Substitutions in a nanobody designed against a Trichinellida fatty-acid binding protein

The target was a cytosolic fatty-acid binding protein domain-containing protein from Trichinellida.

Target sequence: MSAKFVGRYKLTSSENFEAFMKELVSIGVNFMLRKLAHAAIVTVEIIEEEDGYWTLKNDSPFRHLQVRFRLGEPVEETTPDGRRVMTTFTMDGDKLIQYQKATKSNEKDTIITRELRDDKLITTCRCEDVSCVRVLHRID

Starting nanobody, numbered sequentially along the chain: QVQLVESGGGLVQAEGSLRLSCLVSGDTFSIAVLGWYRQAPGKQREFVARILTSGSTKYADSVRGRFTISKDNSKKTLYLQMGSLQPEDTAVYYCRLLYARSYWGQGTQVTVSS

Co-folded model of the target and the binder:
């Protein structure tokens, strides 16, 4: 995992996020807006730690989550949308892959990829065959 | 790396049947969305069928009722059973694995003679 990921990033565009959330969660119309607001990450910080560990911080207006990880090692996390998952981070070329394995039989897995293109952190979230793309710009 | 190898193509007469197989290497088979696409000469690659991790299937209208997609997680193999084949089904058939990105096989030729 390259040190070039280190930094803080702010959301600048988002495509298909509602469709992704609808595929991911089975909730009534009354609760969908709350879920979208809580799960809509607006800033990200990536920190290189010691001994091959990394910290990924995800912030929305209402949630501040972080996960400490080492590549290839499963770790529990709470997703921005509130699921408890077993997460493994890996690299595929220049892409950081975050595989979030569901821990409940009625929940679905999610796969998040992050790729740096210049000052942009291009983030793709996928559930089954539905995906969204969120672009964040470096701000530090 | 993920590698996909298609087999089972060939020459068949109209109304015939073929079974395509796609053997997948690596650990992502059971957690990926799998599908078949095809490309006839001079045309864009088009969707044929896909199977979700849940087992839910979807087919292109042109093949519905004639083709069946299935998979065997233990053998890491995706299948396409093709029945009632017509000359319009002539194409190179590609296996697709969708995990963090799409991975494609090299394709297998299916030729349906009248």
């Amino acid at each position: 995992m390259s040190a070039k990921f280190v930094g803080r990033y702010k959301l600048t565009s988002s495509e298909n996020f509602e469709a992704f959330m609808k595929e991911l969660v089975s909730i009534g119309v009354n609760f969908m807006l709350r879920k979208l607001a809580h799960a809509a990450i607006v800033t990200v910080e990536i920190i290189e730690e010691e001994d091959g560990y990394w910290t990924l911080k995800n912030d929305s207006p209402f949630r501040h989550l972080q996960v400490r990880f080492r590549l290839g090692e499963p770790v529990e996390e709470t997703t921005p949308d509130g699921r408890r998952v077993m997460t493994t981070f890996t690299m595929d070329g220049d892409k950081l892959i975050q595989y979030q394995k569901a821990t409940k039989s009625n929940e679905k897995d999610t796969i998040i990829t992050r790729e740096l293109r210049d000052d942009k952190l291009i983030t793709t979230c996928r559930c089954e065959d539905v995906s969204c793309v969120r672009v964040l710009h470096r701000i530090d | 790396q993920v590698q996909l190898v298609e087999s089972g193509g060939g020459l068949v007469q109209a109304e015939g049947s073929l079974r395509l197989s796609c053997l997948v290497s690596g650990d992502t088979f059971s957690i990926a969305v799998l599908g078949w696409y095809r490309q006839a000469p001079g045309k864009q690659r088009e969707f044929v069928a896909r199977i979700l991790t849940s087992g839910s299937t979807k087919y292109a209208d042109s093949v519905r009722g004639r083709f069946t997609i299935s998979k065997d997680n233990s053998k890491k193999t995706l299948y396409l059973q093709m029945g009632s084949l017509q000359p319009e089904d002539t194409a190179v058939y590609y296996c697709r694995l969708l995990y963090a990105r799409s991975y494609w096989g090299q394709g297998t030729q299916v030729t349906v003679s009248s």

All structures and outcomes here were computed rather than measured, so every statement about binding is a prediction drawn from a modelled interface.

The first trial was I31A, and its predicted effect on binding was strongly detrimental compared with the starting design, the initial reference. The binder's Ile31, in CDR1, had rested against Tyr99 on a target strand. With alanine there, the nanobody could not be placed with confidence. Lost hydrophobic contact may have mattered in this setting, although without a reliable structure the cause remained uncertain.

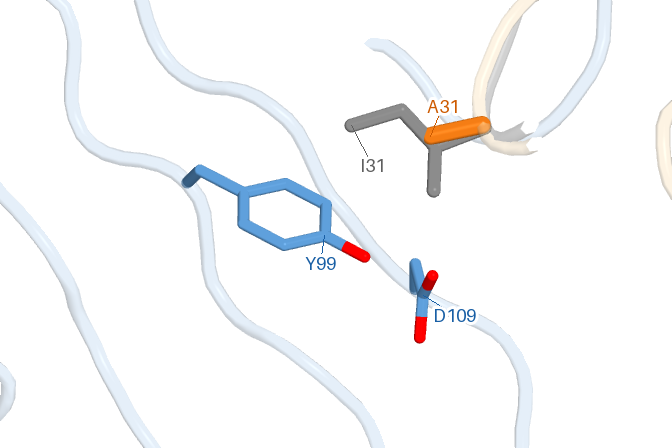
I31A laid onto the earlier design's pose near target Tyr99 and Asp109, with the old side chain gray, the new one orange and target residues blue. Throughout, dashed lines are the polar contacts of just the one model drawn; the text goes by what most predictions agree on, which may be fewer bonds.

The double substitution Y99G/R101N, in CDR3, probably made a worse binder. The binder's own Tyr99 had nestled against target Ile97, Tyr99 and Ile111, while its backbone hydrogen-bonded to target Arg126. Binder Arg101 had sat near the like charge of target Lys95. No dependable pose emerged. Losing the aromatic ring plausibly outweighed any relief of repulsion, but the two changes were not separated.

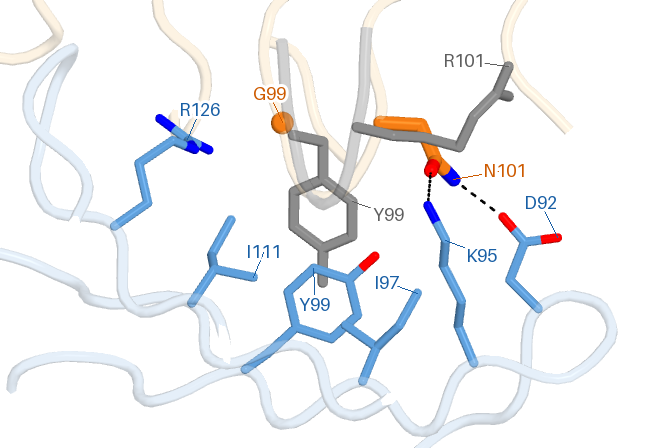
Y99G/R101N with target Asp92, Lys95, Ile97, Tyr99, Ile111 and Arg126.

With L52W, predicted affinity decreased relative to the reference. The binder's Leu52, in CDR2, had lain against Glu128 and Asp129 in a target loop, and the variant's position on the target was uncertain. Tryptophan is much larger and more rigid than leucine, so it may have fitted poorly beside that loop.

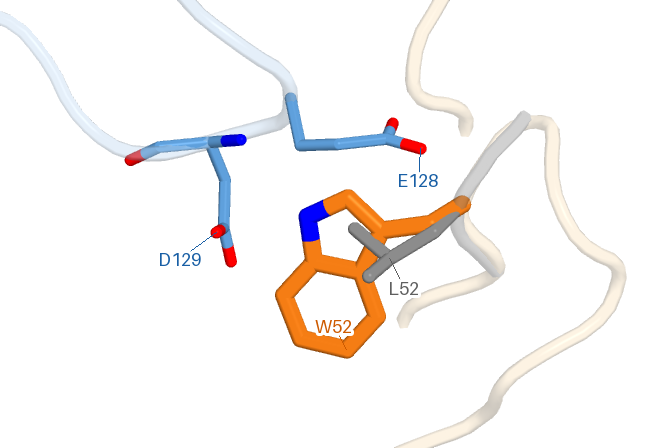
L52W laid onto the earlier design's pose, with target Glu128 and Asp129.

By the model's reckoning, Y99D was a much weaker binder than the reference. It replaced the binder ring that had covered target Ile97, Tyr99 and Ile111 with a short, charged side chain, and no convincing complex formed. Burying a carboxylate against nonpolar groups is costly. Together with the glycine variant, this suggested that the patch needed a large, mostly nonpolar partner.

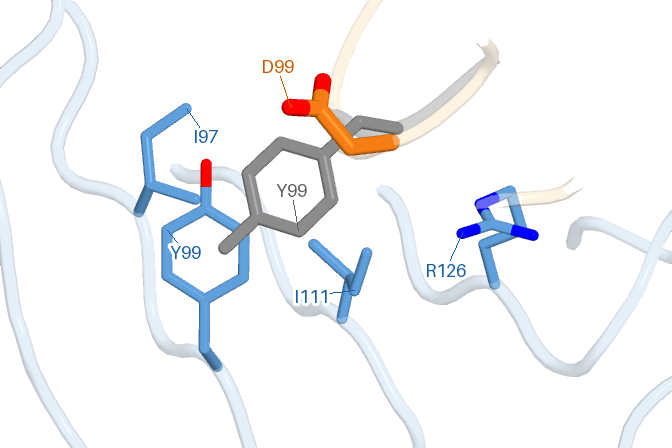
Y99D with target Ile97, Tyr99, Ile111 and Arg126.

The modelled effect of R50V/L52T was strongly unfavorable. In CDR2, Arg50 had formed a salt bridge with target Asp129, and Leu52 had touched both that residue and Glu128. Valine cannot pair with a charge, and threonine offers less nonpolar surface than leucine. Either loss could have contributed, and the model gave no trustworthy arrangement from which to judge.

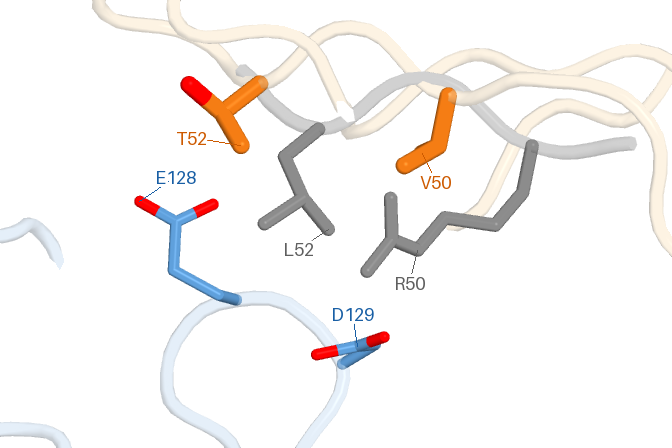
R50V/L52T with target Glu128 and Asp129.

The substitution S54K probably made a better binder. Ser54, in CDR2, had only grazed target Glu128, whereas Lys54 formed a backbone hydrogen bond with it. A positive side chain may also have suited a region containing the target's acidic Glu107 and Glu128, although no salt bridge from the lysine appeared. S54K was carried forward into the new reference.

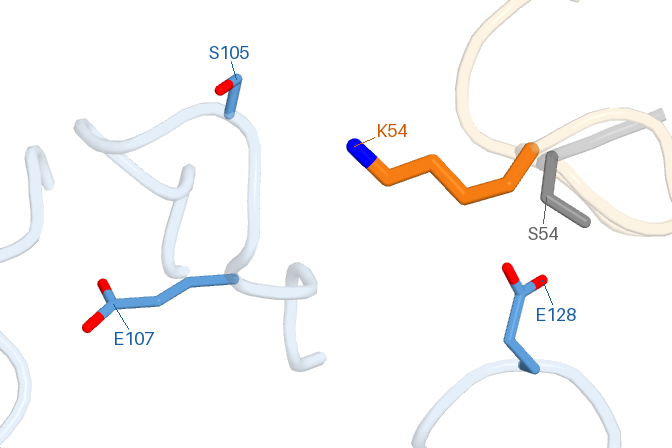
S54K with target Ser105, Glu107 and Glu128.

For I31R, computed affinity fell far below that of the reference. The binder's isoleucine had again been leaning on target Tyr99, and the arginine variant found no secure placement. A long, charged side chain was perhaps hard to accommodate beside that ring.

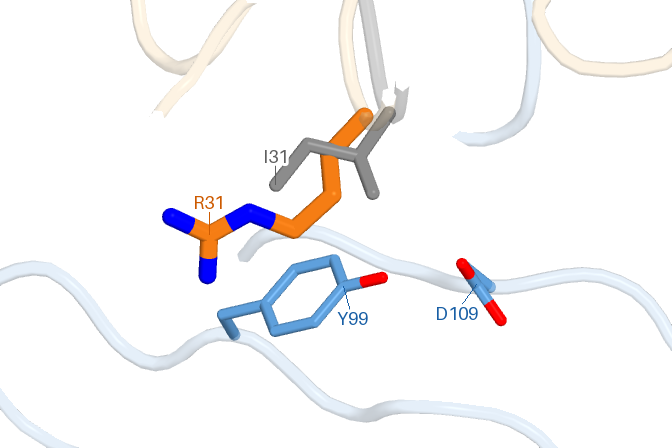
I31R with target Tyr99 and Asp109.

The model judged L52I a far weaker binder than the reference. Binder Leu52 had fitted against target Glu128 and Asp129, but its isomer gave no reliable pose. Isoleucine is about as large and hydrophobic as leucine and differs in branching closer to the backbone. The result therefore suggested that shape mattered here, and that a conservative substitution can still be costly.

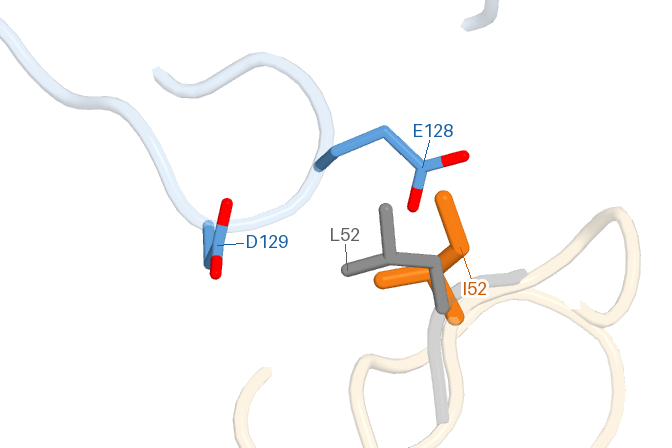
L52I laid onto the earlier design's pose, with target Glu128 and Asp129.

The predicted effect of A32S was favorable. Ala32, in CDR1, had made no consistent contact with the target, and Ser32 only brushed target Arg126. Meanwhile, the backbone hydrogen bond from binder Leu98 to Arg126 disappeared. These contacts did not explain the gain. A32S joined S54K in the reference.

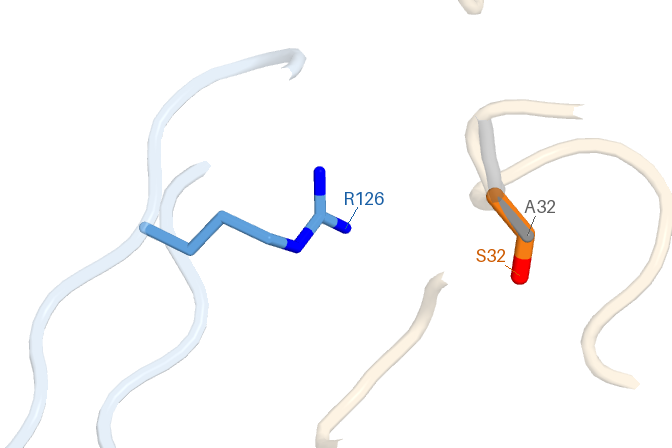
A32S with target Arg126.

L98R, in CDR3, probably made a much worse binder. Leu98 had lain against target Arg126. The arginine instead contacted target Asp129 and hydrogen-bonded to its backbone and to target Ser131, while binder Lys54 lost its backbone hydrogen bond to Glu128. The new polar contacts apparently did not repay what was given up. One possible reason was that leucine could cover the nonpolar stem of Arg126 without bringing a second positive charge near it.

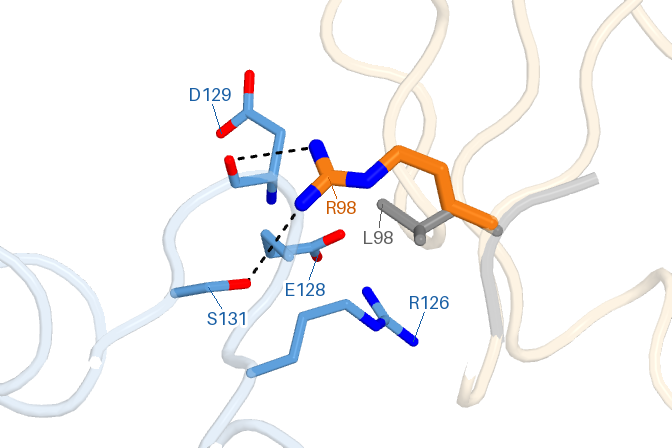
L98R with target Arg126, Glu128, Asp129 and Ser131.

With L52T alone, predicted affinity dropped relative to the reference. The binder's threonine kept contact with target Glu128 but, unlike leucine, did not reach Asp129. Binder Leu98 regained its backbone hydrogen bond to target Arg126 and came against Asp129, while Lys54 lost its backbone bond to Glu128. Like the tryptophan and isoleucine results, this pointed to a close fit between leucine and the target loop.

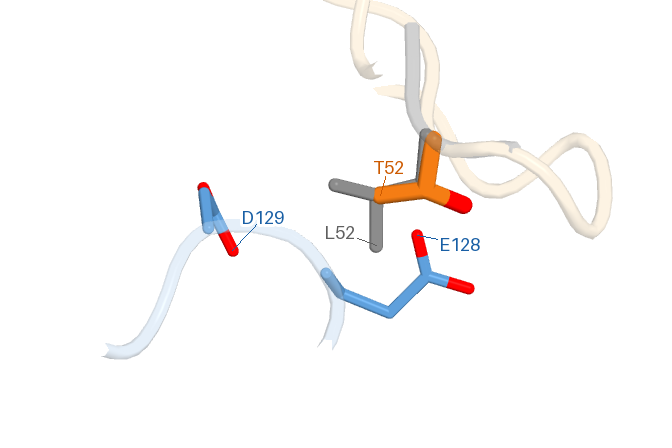
L52T with target Glu128 and Asp129.

By the model's estimate, K54T/L98F bound far more weakly than the reference. In that reference, binder Lys54 hydrogen-bonded to the backbone of target Ser105 and, through its own backbone, to Glu128, while Leu98 rested on target Arg126. The variant could not be positioned reliably. Threonine lacks the reach and charge of lysine, and phenylalanine is bulkier than leucine, but the loss could not be assigned to either.

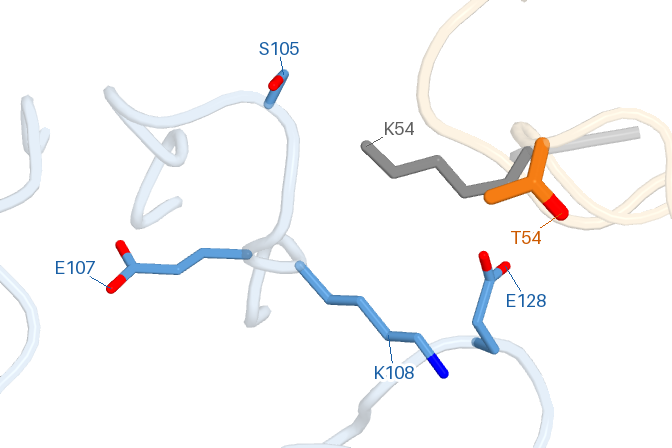
K54T, from the K54T/L98F variant laid onto the earlier design's pose, with target Ser105, Glu107, Lys108 and Glu128.

The computed effect of I31A/R50K was favorable. Binder Ala31 kept the contact with target Tyr99 and added a backbone hydrogen bond to target Arg126. Lys50 preserved the salt bridge to target Asp129, and binder Lys54 gained contact with target Lys108. A smaller residue at position 31 may have let the CDR1 backbone approach more closely.

Yet I31A alone had been strongly unfavorable in the starting design. Here it was accompanied by R50K and built on S54K and A32S, so its effect appeared to depend on context, and neither new substitution could take sole credit. Both were carried into the reference.

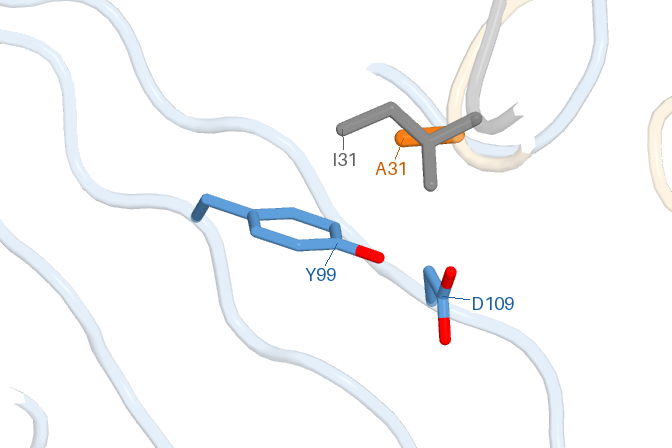
I31A, from the I31A/R50K variant, with target Tyr99 and Asp109.

Y103G, in CDR3, probably made a far poorer binder. Tyr103 had hydrogen-bonded to target Asp92 in the starting design, but in the reference it made only a glancing contact. The glycine variant gave no credible pose. So slight a contact did not account for so large a loss, and the tyrosine may instead have supported the shape of CDR3, which glycine would loosen.

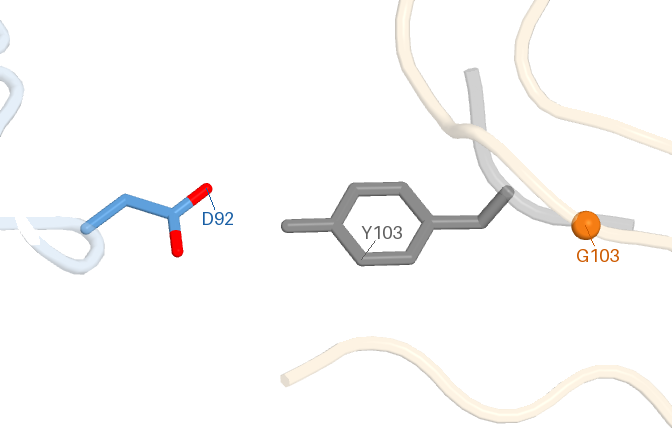
Y103G laid onto the earlier design's pose, with target Asp92.

For V33Q/T53N, modelled affinity decreased sharply relative to the reference. Val33, in CDR1, had sat against target Glu128 and Asp129. Thr53, in CDR2, had pressed against Glu128 and hydrogen-bonded to it through both backbone and side chain. The model found no firm placement for the variant. Two larger amide side chains may have disturbed this close fit, though their separate effects were unknown.

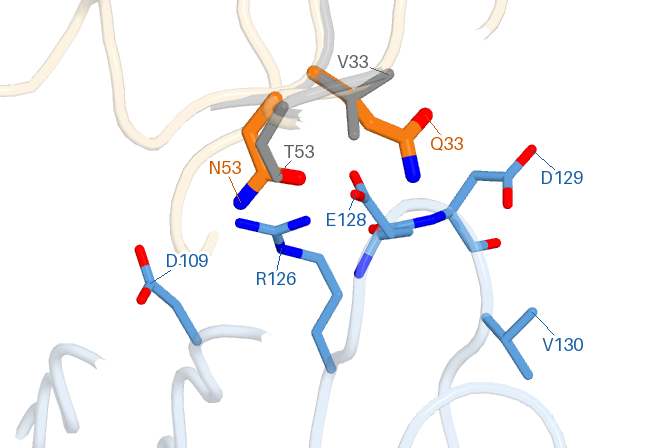
V33Q/T53N laid onto the earlier design's pose, with target Asp109, Arg126, Glu128, Asp129 and Val130.

In the model, T53W was a much weaker binder than the reference. It removed the binder hydroxyl that had hydrogen-bonded to target Glu128 and put a bulky ring in its place, leaving the pose unresolved. Together with the asparagine variant, this suggested that the site suited a compact residue with a precisely placed hydroxyl.

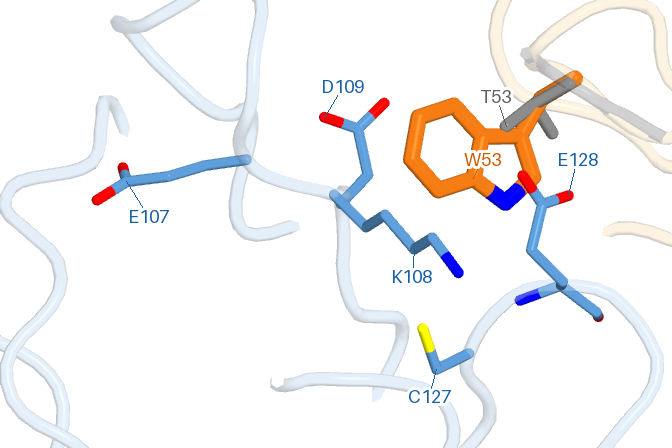
T53W laid onto the earlier design's pose, with target Glu107, Lys108, Asp109, Cys127 and Glu128.

The best design overall carried I31A/A32S/R50K/S54K. It was predicted to bind far better than the starting nanobody, and its interface was modelled with confidence.

Final sequence: QVQLVESGGGLVQAEGSLRLSCLVSGDTFSASVLGWYRQAPGKQREFVAKILTKGSTKYADSVRGRFTISKDNSKKTLYLQMGSLQPEDTAVYYCRLLYARSYWGQGTQVTVSS

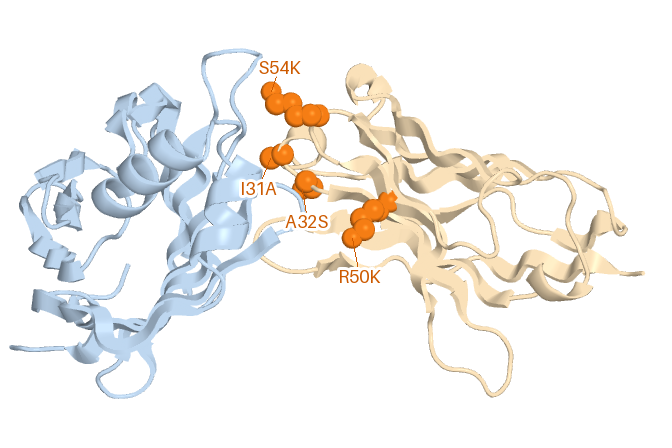
The whole final complex, with the target pale blue, the binder pale orange and the side chains that differ from the start as orange spheres.

On the target's strands, the predictions favored nonpolar coverage. Binder Tyr99 covered target Ile97, Tyr99 and Ile111, assisted by binder Ala100 against Ile97 and Ala31 against the target tyrosine. Target Arg126 was met by binder Leu98 and by backbone hydrogen bonds from binder positions 31 and 99. Alanine at position 31 was favored only in the company of the other retained substitutions.

At the target's loops, the predictions favored a close fit surrounded by positive charge. Binder Val33 and Leu52 lay against target Glu128 and Asp129, Thr53 hydrogen-bonded to Glu128, and Lys50 and Lys58 formed salt bridges with Asp129. Binder Lys54 bonded to Glu128 through its backbone, touched target Lys108 and reached the backbone of target Ser105 and Glu107. Binder Ser32 and Tyr103 were also preferred, for reasons their contacts did not reveal.

The predictions argued against removing the ring at binder position 99 or 103, placing arginine at 31 or 98, enlarging 53, or exchanging the leucine at 52 even for its isomer. They favored a binder that kept its close-fitting side chains and offered positive charge at positions 50, 54 and 58, around the target's acidic loop residues.